The target is NifU-like protein.

Target sequence: MQYTEKVMEHFMNPHNVGVIENPSGYGKVGNPSCGDIMEIFIKVEDNIITDVKFRTFGCASAIASSSVSTELIMGKTVDEALALTNKKVVEALGGLPPVKMHCSVLAEEAIKLAIEDYLSKKDKKEEK

Starting binder: RSIKEMVLEYIDLIREGGLSAREAIHAFDEFFADFREIILDNDDNAEEILAELNKIREDFKREKLNQ

This is the structural model for those sequences.
């Protein structure tokens, strides 16, 4: 297996594993029957992501992609986090095997869904 | 934190995740395959560690198949 040192570090000691009770936003992606499942929980205060947790069920590349992505968006504005790309995830990991590249896409998608969930709930609170 | 403890923590995470038995077994097998390769490449005591982990793996599969 040709995982980088960064992938190995995040697989062996993943950052921000867990759930957030009453999150500002929640995102879940993946194919439960045959693929990886990624869940991202965010807290947002004053347009800043102040806490991020994840649960990922899958291989080392899926776990590492989730773990590093939580670090990439921690402390960022909602817009900065929404701009996160799978390219940035792969760069932070030092690369992924070609057959595992989809894990970075799933991480990008999970974060987008969590942010979209937050924005939809924020819009409801602003209604009369 | 030992390697055994890390595997047991992942099993607990799977249990909490609301996965079907098939999903839970698949998730563990994907995790275990990569973890096994890492142990074989990097640990002088790989054979002993893997024997313990294989027992944990079989117990987990039995648990899920009996649900």
């Amino acid at each position: 297996m040709q995982y980088t040192e960064k992938v190995m570090e995040h697989f062996m000691n993943p950052h921000n594993v867990g759930v957030i009770e009453n999150p500002s936003g929640y995102g879940k992606v993946g194919n439960p029957s045959c693929g990886d499942i990624m869940e991202i929980f965010i807290k947002v205060e004053d347009n800043i992501i102040t806490d991020v947790k994840f649960r990922t069920f899958g291989c080392a590349s899926a776990i590492a992609s989730s773990s590093v992505s939580t670090e990439l968006i921690m402390g960022k504005t909602v817009d900065e986090a929404l701009a996160l790309t799978n390219k940035k995830v792969v760069e932070a990991l030092g690369g992924l095997p070609p057959v595992k590249m989809h894990c970075s896409v799933l991480a990008e998608e999970a974060i987008k869904l969590a942010i979209e969930d937050y924005l939809s709930k924020k819009d409801k609170k602003e209604e009369k | 934190r030992s390697i055994k403890e890390m595997v047991l923590e992942y099993i607990d995470l799977i249990r909490e995740g609301g996965l079907s038995a098939r999903e839970a077994i698949h998730a563990f097998d994907e995790f275990f395959a990569d973890f096994r390769e890492i142990i074989l490449d990097n640990d002088d005591n790989a054979e002993e560690i893997l024997a313990e982990l294989n027992k944990i793996r079989e117990d987990f599969k039995r648990e899920k198949l009996n649900q």

All structures and outcomes here are computed, and none has been measured in the laboratory.

What happens when the binder takes Y10I in helix 1 and N42L in helix 2?

The pair is predicted to diminish binding sharply. Binder Y10 hydrogen-bonds to the backbone of target G58, N42 has no steady contact, and the variant cannot be placed reliably. Losing the tyrosine hydroxyl is a plausible cause, though the mutations are not tested separately.

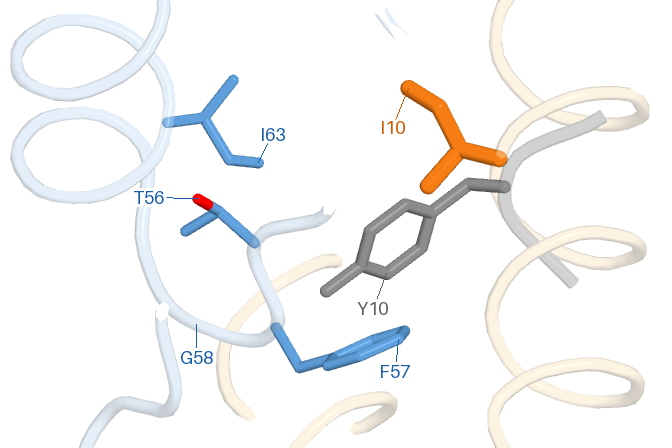
Y10I is laid onto the earlier pose near target T56, G58 and I63, with the old side chain gray, the new one orange and target residues blue. In every panel, a dashed line is a polar contact in that particular model; a bond that most other predictions lack is treated as absent in the text.

How do I14V in helix 1 and E23W in helix 2 fare?

They underperform in silico. Binder I14 rests against target F57, and binder E23 against target P32, while the variant's pose is uncertain. Valine may cover the ring less well, or tryptophan may crowd the target loop.

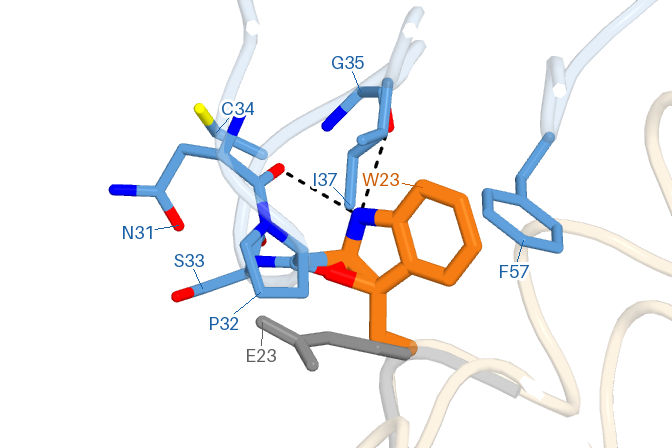
E23W is shown beside target P32, S33, C34 and G35.

What does I38Y do in helix 2?

It is predicted to boost binding greatly and joins the running best. Isoleucine contacts M8 and F11 on a target helix, whereas tyrosine lies against M8 and M12. A broad aromatic face probably suits these flexible, sulfur-bearing side chains. Elsewhere, binder Y10 gains a hydrogen bond to the target's T56 backbone, and binder F31 loses contact with target I63.

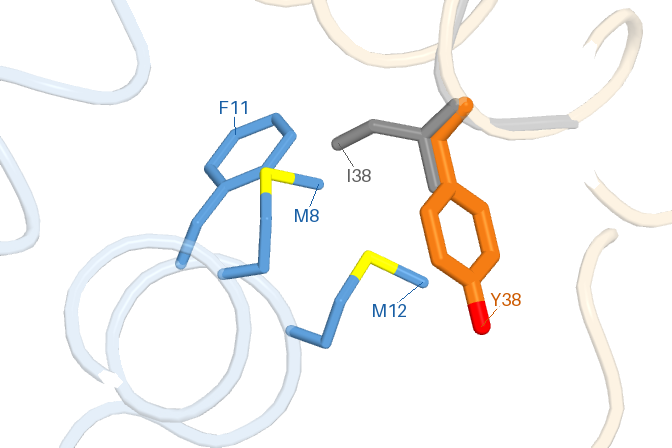
I38Y is shown with target M8, F11 and M12.

What about R1I at the binder's N-terminus with H26F in helix 2?

The calculation strongly disfavors this round. Binder R1 and H26 hydrogen-bond to the target backbone at M12 and C34, respectively, which neither new side chain can do. Isoleucine makes no steady contact, phenylalanine leans on target C34 and G35, and binder Y10 loses its bond to target T56. Nonpolar contact seems a poor substitute here.

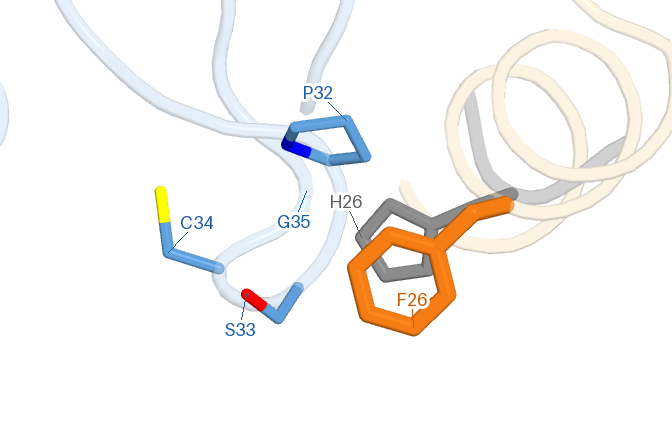
H26F is shown near target C34 and G35.

How does L19F, in the binder's connecting loop, combine with E23L?

The combination underperforms badly in silico. Phenylalanine keeps leucine's contact with target F57 and adds target I37, while position 23 gives up a faint touch on I37. Binder A27 also loses target F57, and binder Y10 loses target T56 and I63, suggesting that the larger ring may displace its neighbors.

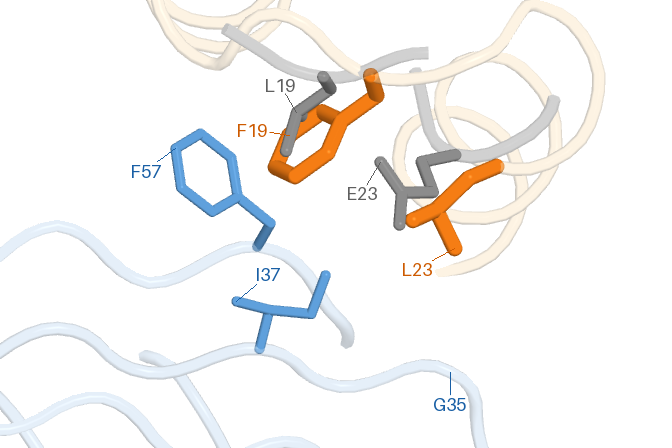
L19F and E23L are shown with target G35, I37 and F57.

What follows from A27V in helix 2?

It is predicted to diminish binding. Valine still meets target F57, and binder F31 regains target I63. However, binder Y10 loses target T56 and I63, and the binder's E16 backbone loses its hydrogen bond to target R55. The branched side chain probably needs more room than this spot offers.

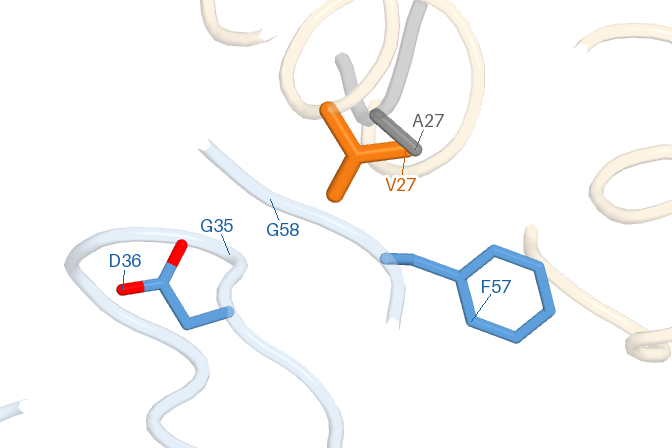
A27V is shown near target F57 and G58.

What is the effect of E37D in helix 2?

Predicted binding is essentially unchanged, and the running best keeps E37. Glutamate hydrogen-bonds to the backbone of target M1, while the shorter aspartate has no lasting contact. That bond to the chain's tip apparently contributes little.

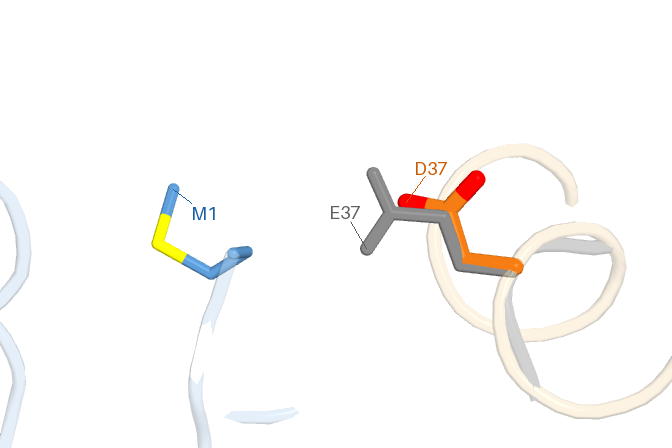
E37D is shown beside target M1.

And D34M, a turn earlier on that helix?

This mutation is strongly disfavored by the calculation. Binder D34 nestles against target Y3, F11 and A60, hydrogen-bonding to the Y3 side chain and the A60 backbone. Methionine yields no dependable pose, probably because it lacks the carboxylate that accepts those bonds.

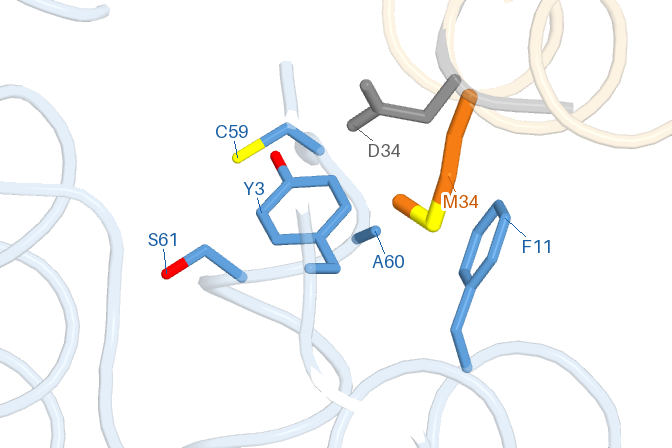
D34M is laid onto the earlier pose among target Y3, F11 and A60.

How does H26E compare with the running best?

It underperforms in silico. Histidine bonds to the backbone of target C34 and sits against G35, whereas glutamate only grazes target P32. Binder Y10 also loses its bond to target T56. Histidine may fit this loop because it combines a compact ring with the ability to donate a hydrogen bond.

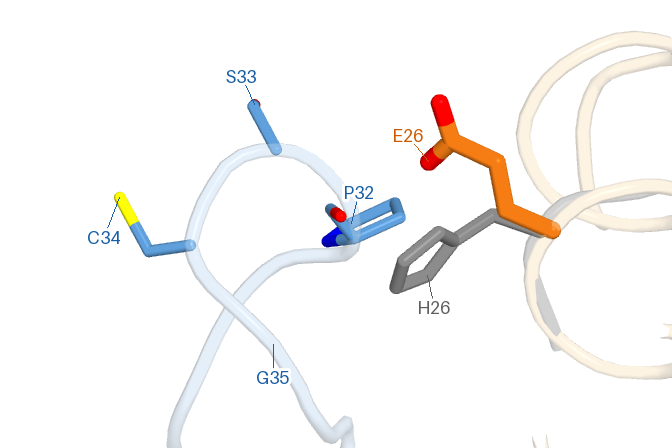
H26E is shown with target P32, C34 and G35.

What comes of I3K in helix 1 with F35D in helix 2?

Binding is predicted to diminish greatly. Binder I3 has no steady contact, but F35 covers target F11 and M12, and the variant finds no trustworthy placement. A charge against that hydrophobic patch is the likelier cause, although the lysine may contribute.

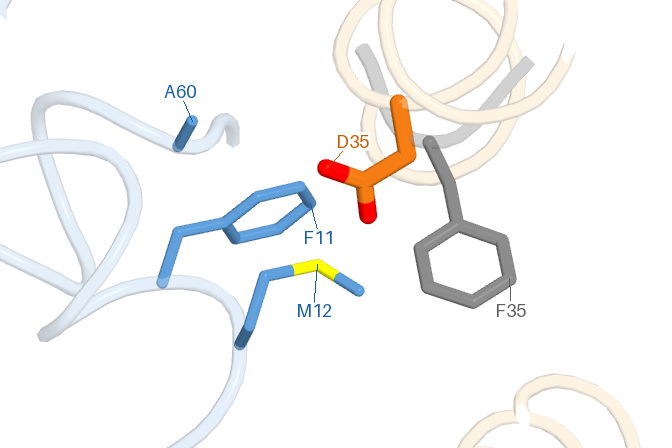
F35D is laid onto the earlier pose beside target F11 and M12.

What if H26I is paired with F35H?

The calculation disfavors the pair by a wide margin. With no reliable pose, the new contacts are unknown. Isoleucine cannot reproduce binder H26's bond to target C34, and histidine at position 35 offers target F11 and M12 a more polar ring. Either change could matter.

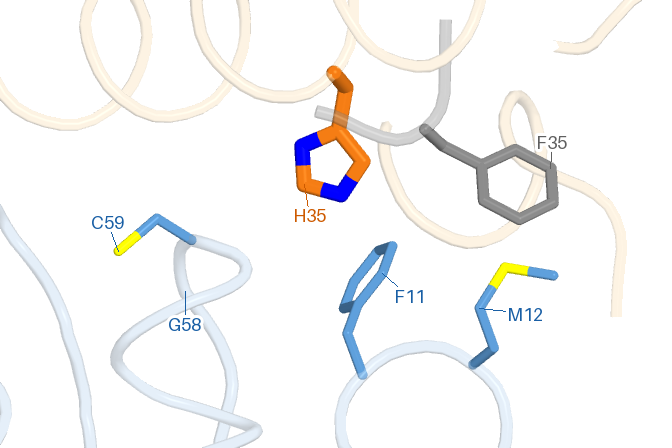
F35H is shown with target F11, M12, G58 and C59.

How does E30F in helix 2 turn out?

It underperforms severely in silico, even though it removes a negative charge near target D36. Glutamate lies along target G58 and C59, while phenylalanine shifts to G35 and G58. Binder F31 regains target I63, but binder H26 loses its packing against target G35, and binder Y10 loses target T56 and I63. The ring's bulk may outweigh any relief from repulsion.

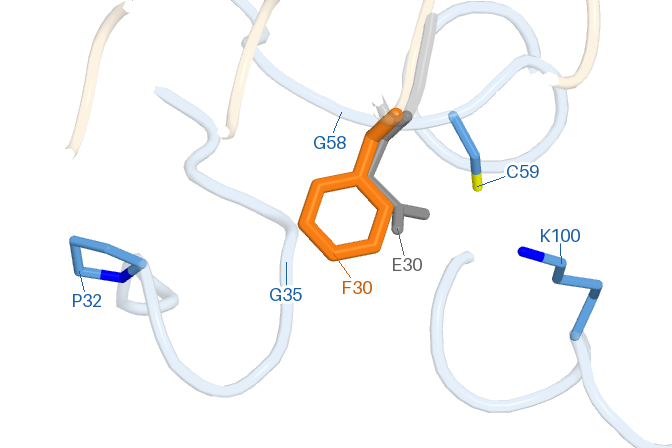
E30F is shown near target G35, G58 and C59.

What does M6R do in helix 1?

It is strongly favored by the calculation and is carried forward alongside I38Y. Methionine simply rests on target M12. Arginine keeps that contact, reaches target P14 and hydrogen-bonds to the backbone of target F11 and M12. Its positively charged tip probably suits the carbonyl oxygens exposed at the end of this target helix, while its long stem supplies packing.

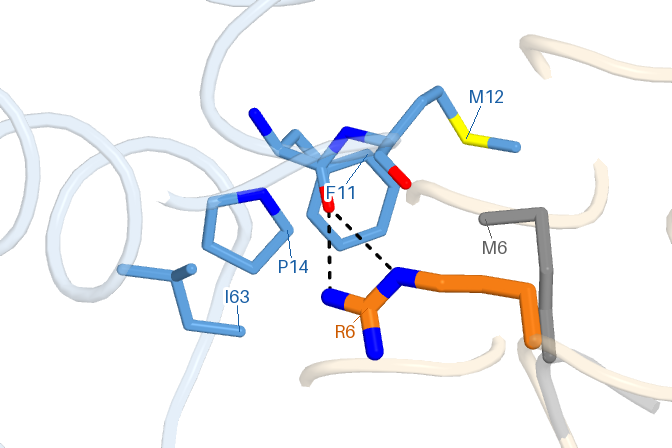
M6R is shown with target F11, M12 and P14.

Where does R22N in helix 2 leave the design?

It performs about the same in silico, so R22 stays. Arginine only brushes target S33, and asparagine makes no steady contact, consistent with a peripheral position. Binder R1 also loses its hydrogen bonds to target M12 and N13 at no evident cost.

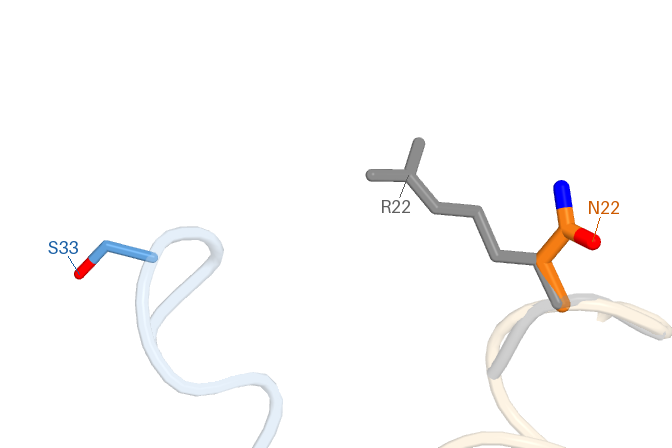
R22N is shown beside target S33.

What happens with R1M and Y38S together?

They are predicted to diminish binding. Methionine gives up binder R1's bonds to target M12 and N13. Serine scarcely reaches target M8, where tyrosine covers both M8 and M12. Since the previous round tolerates losing the R1 bonds, the missing ring is the likelier cause, though it is not isolated.

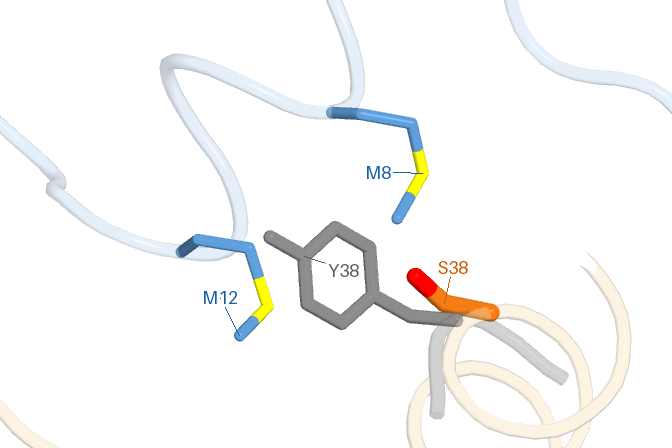
Y38S is shown with target M8 and M12.

How do I3Y and F35M fare as a pair?

They outperform the running best in silico, and both are kept. The binder's new Y3 settles against target M12, which isoleucine only skims, and binder M35 preserves the contacts with target F11 and M12. Fuller coverage or a more adaptable hydrophobic side chain could explain the gain, so neither mutation gets sole credit.

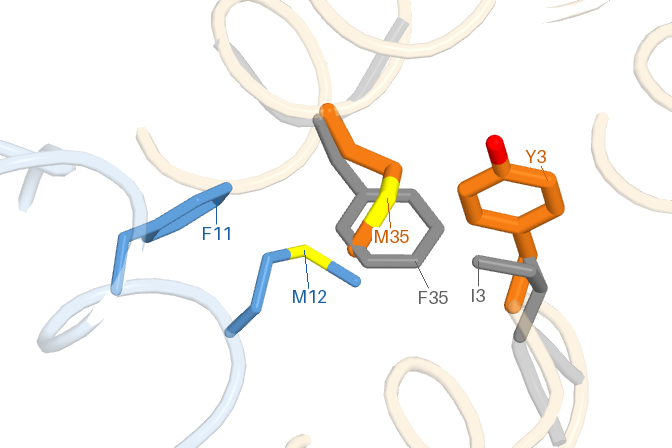
F35M and I3Y are shown with target F11 and M12.

What is the result of I14R?

The calculation disfavors it. Arginine still contacts target F57, binder Y10 and L19 gain contacts with target F57 and I37, respectively, and binder E30 forms a salt bridge with target K100. Yet binder Y10 and E16 lose their hydrogen bonds to target T56 and R55. Those bonds along the strand may be worth more than the additions.

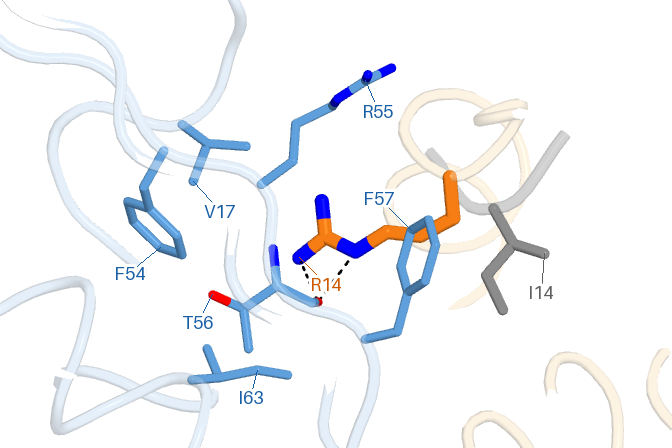
I14R is shown near target R55, T56 and F57.

What about L13Y in helix 1 with E23D?

This round is predicted to diminish binding substantially. Tyrosine retains leucine's contacts with target V17, R55 and F57, and adds packing and a backbone hydrogen bond at T56. Aspartate loses glutamate's contact with target P32, and binder Y3 slips off target M12. These contacts do not readily explain so large a drop.

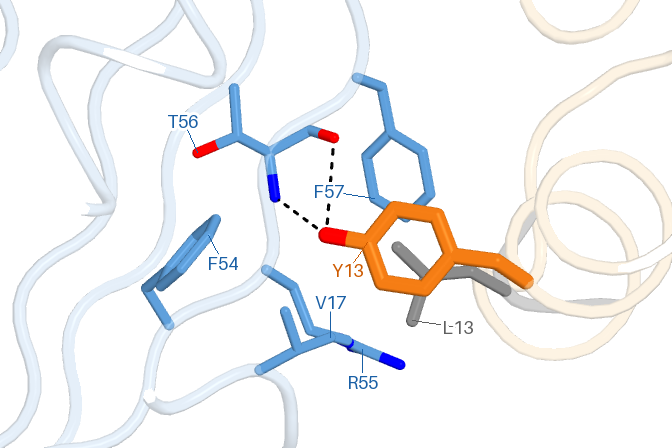
L13Y is shown with target V17, R55, T56 and F57.

How do the charge-preserving mutations R6K and D34E compare?

Together they underperform in silico. Lysine keeps the packing and backbone bond at target M12 and adds a bond to N13, but loses the F11 bond and the P14 contact. Glutamate keeps aspartate's contacts and adds target C59, while binder Y10 gains target F57. The loss of arginine's broad, forked tip may be responsible, though the longer acid could also fit less comfortably.

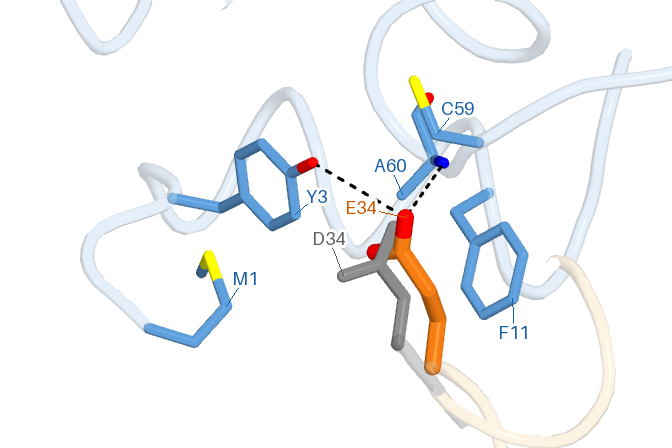
D34E is shown among target Y3, F11, C59 and A60.

Which design is best overall?

The design carrying I3Y, M6R, F35M and I38Y far outperforms the start in silico, and its interface is modelled with confidence.

Final binder: RSYKERVLEYIDLIREGGLSAREAIHAFDEFFADMREYILDNDDNAEEILAELNKIREDFKREKLNQ

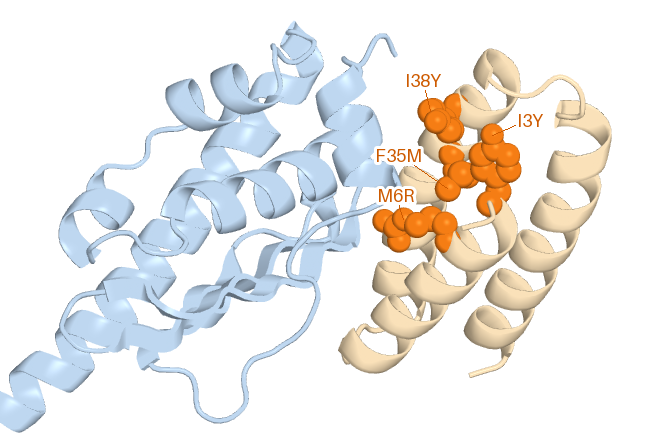
The final complex is shown with the target pale blue, the binder pale orange and the side chains that differ from the start as orange spheres.

What does this target want from a binder?

The predictions favor hydrophobic cover over target M8, F11 and M12, supplied by tyrosine at binder position 38, phenylalanine at 31, and the pairing of tyrosine at 3 with methionine at 35. They also favor side chains that hydrogen-bond to the target's backbone: arginine at 6 for F11 and M12, tyrosine at 10 for T56 and G58, histidine at 26 for the C34–G35 loop, and aspartate at 34 for A60, with a further bond to the side chain of target Y3. Around target F57, the favored design keeps aliphatic residues at binder positions 13, 14 and 19, and a small alanine at 27.

The predictions argue against nonpolar replacements for those hydrogen-bonding residues, extra bulk at binder positions 27 or 30, and arginine at 14. Polar residues at 35, serine at 38, rings at 13 or 19 and replacements for E23 also look unfavorable, though only in paired mutations. Binder positions 22 and 37 tolerate the changes tried. An added contact is no guarantee of better predicted binding, especially when it costs the hydrogen bond from binder Y10 to target T56.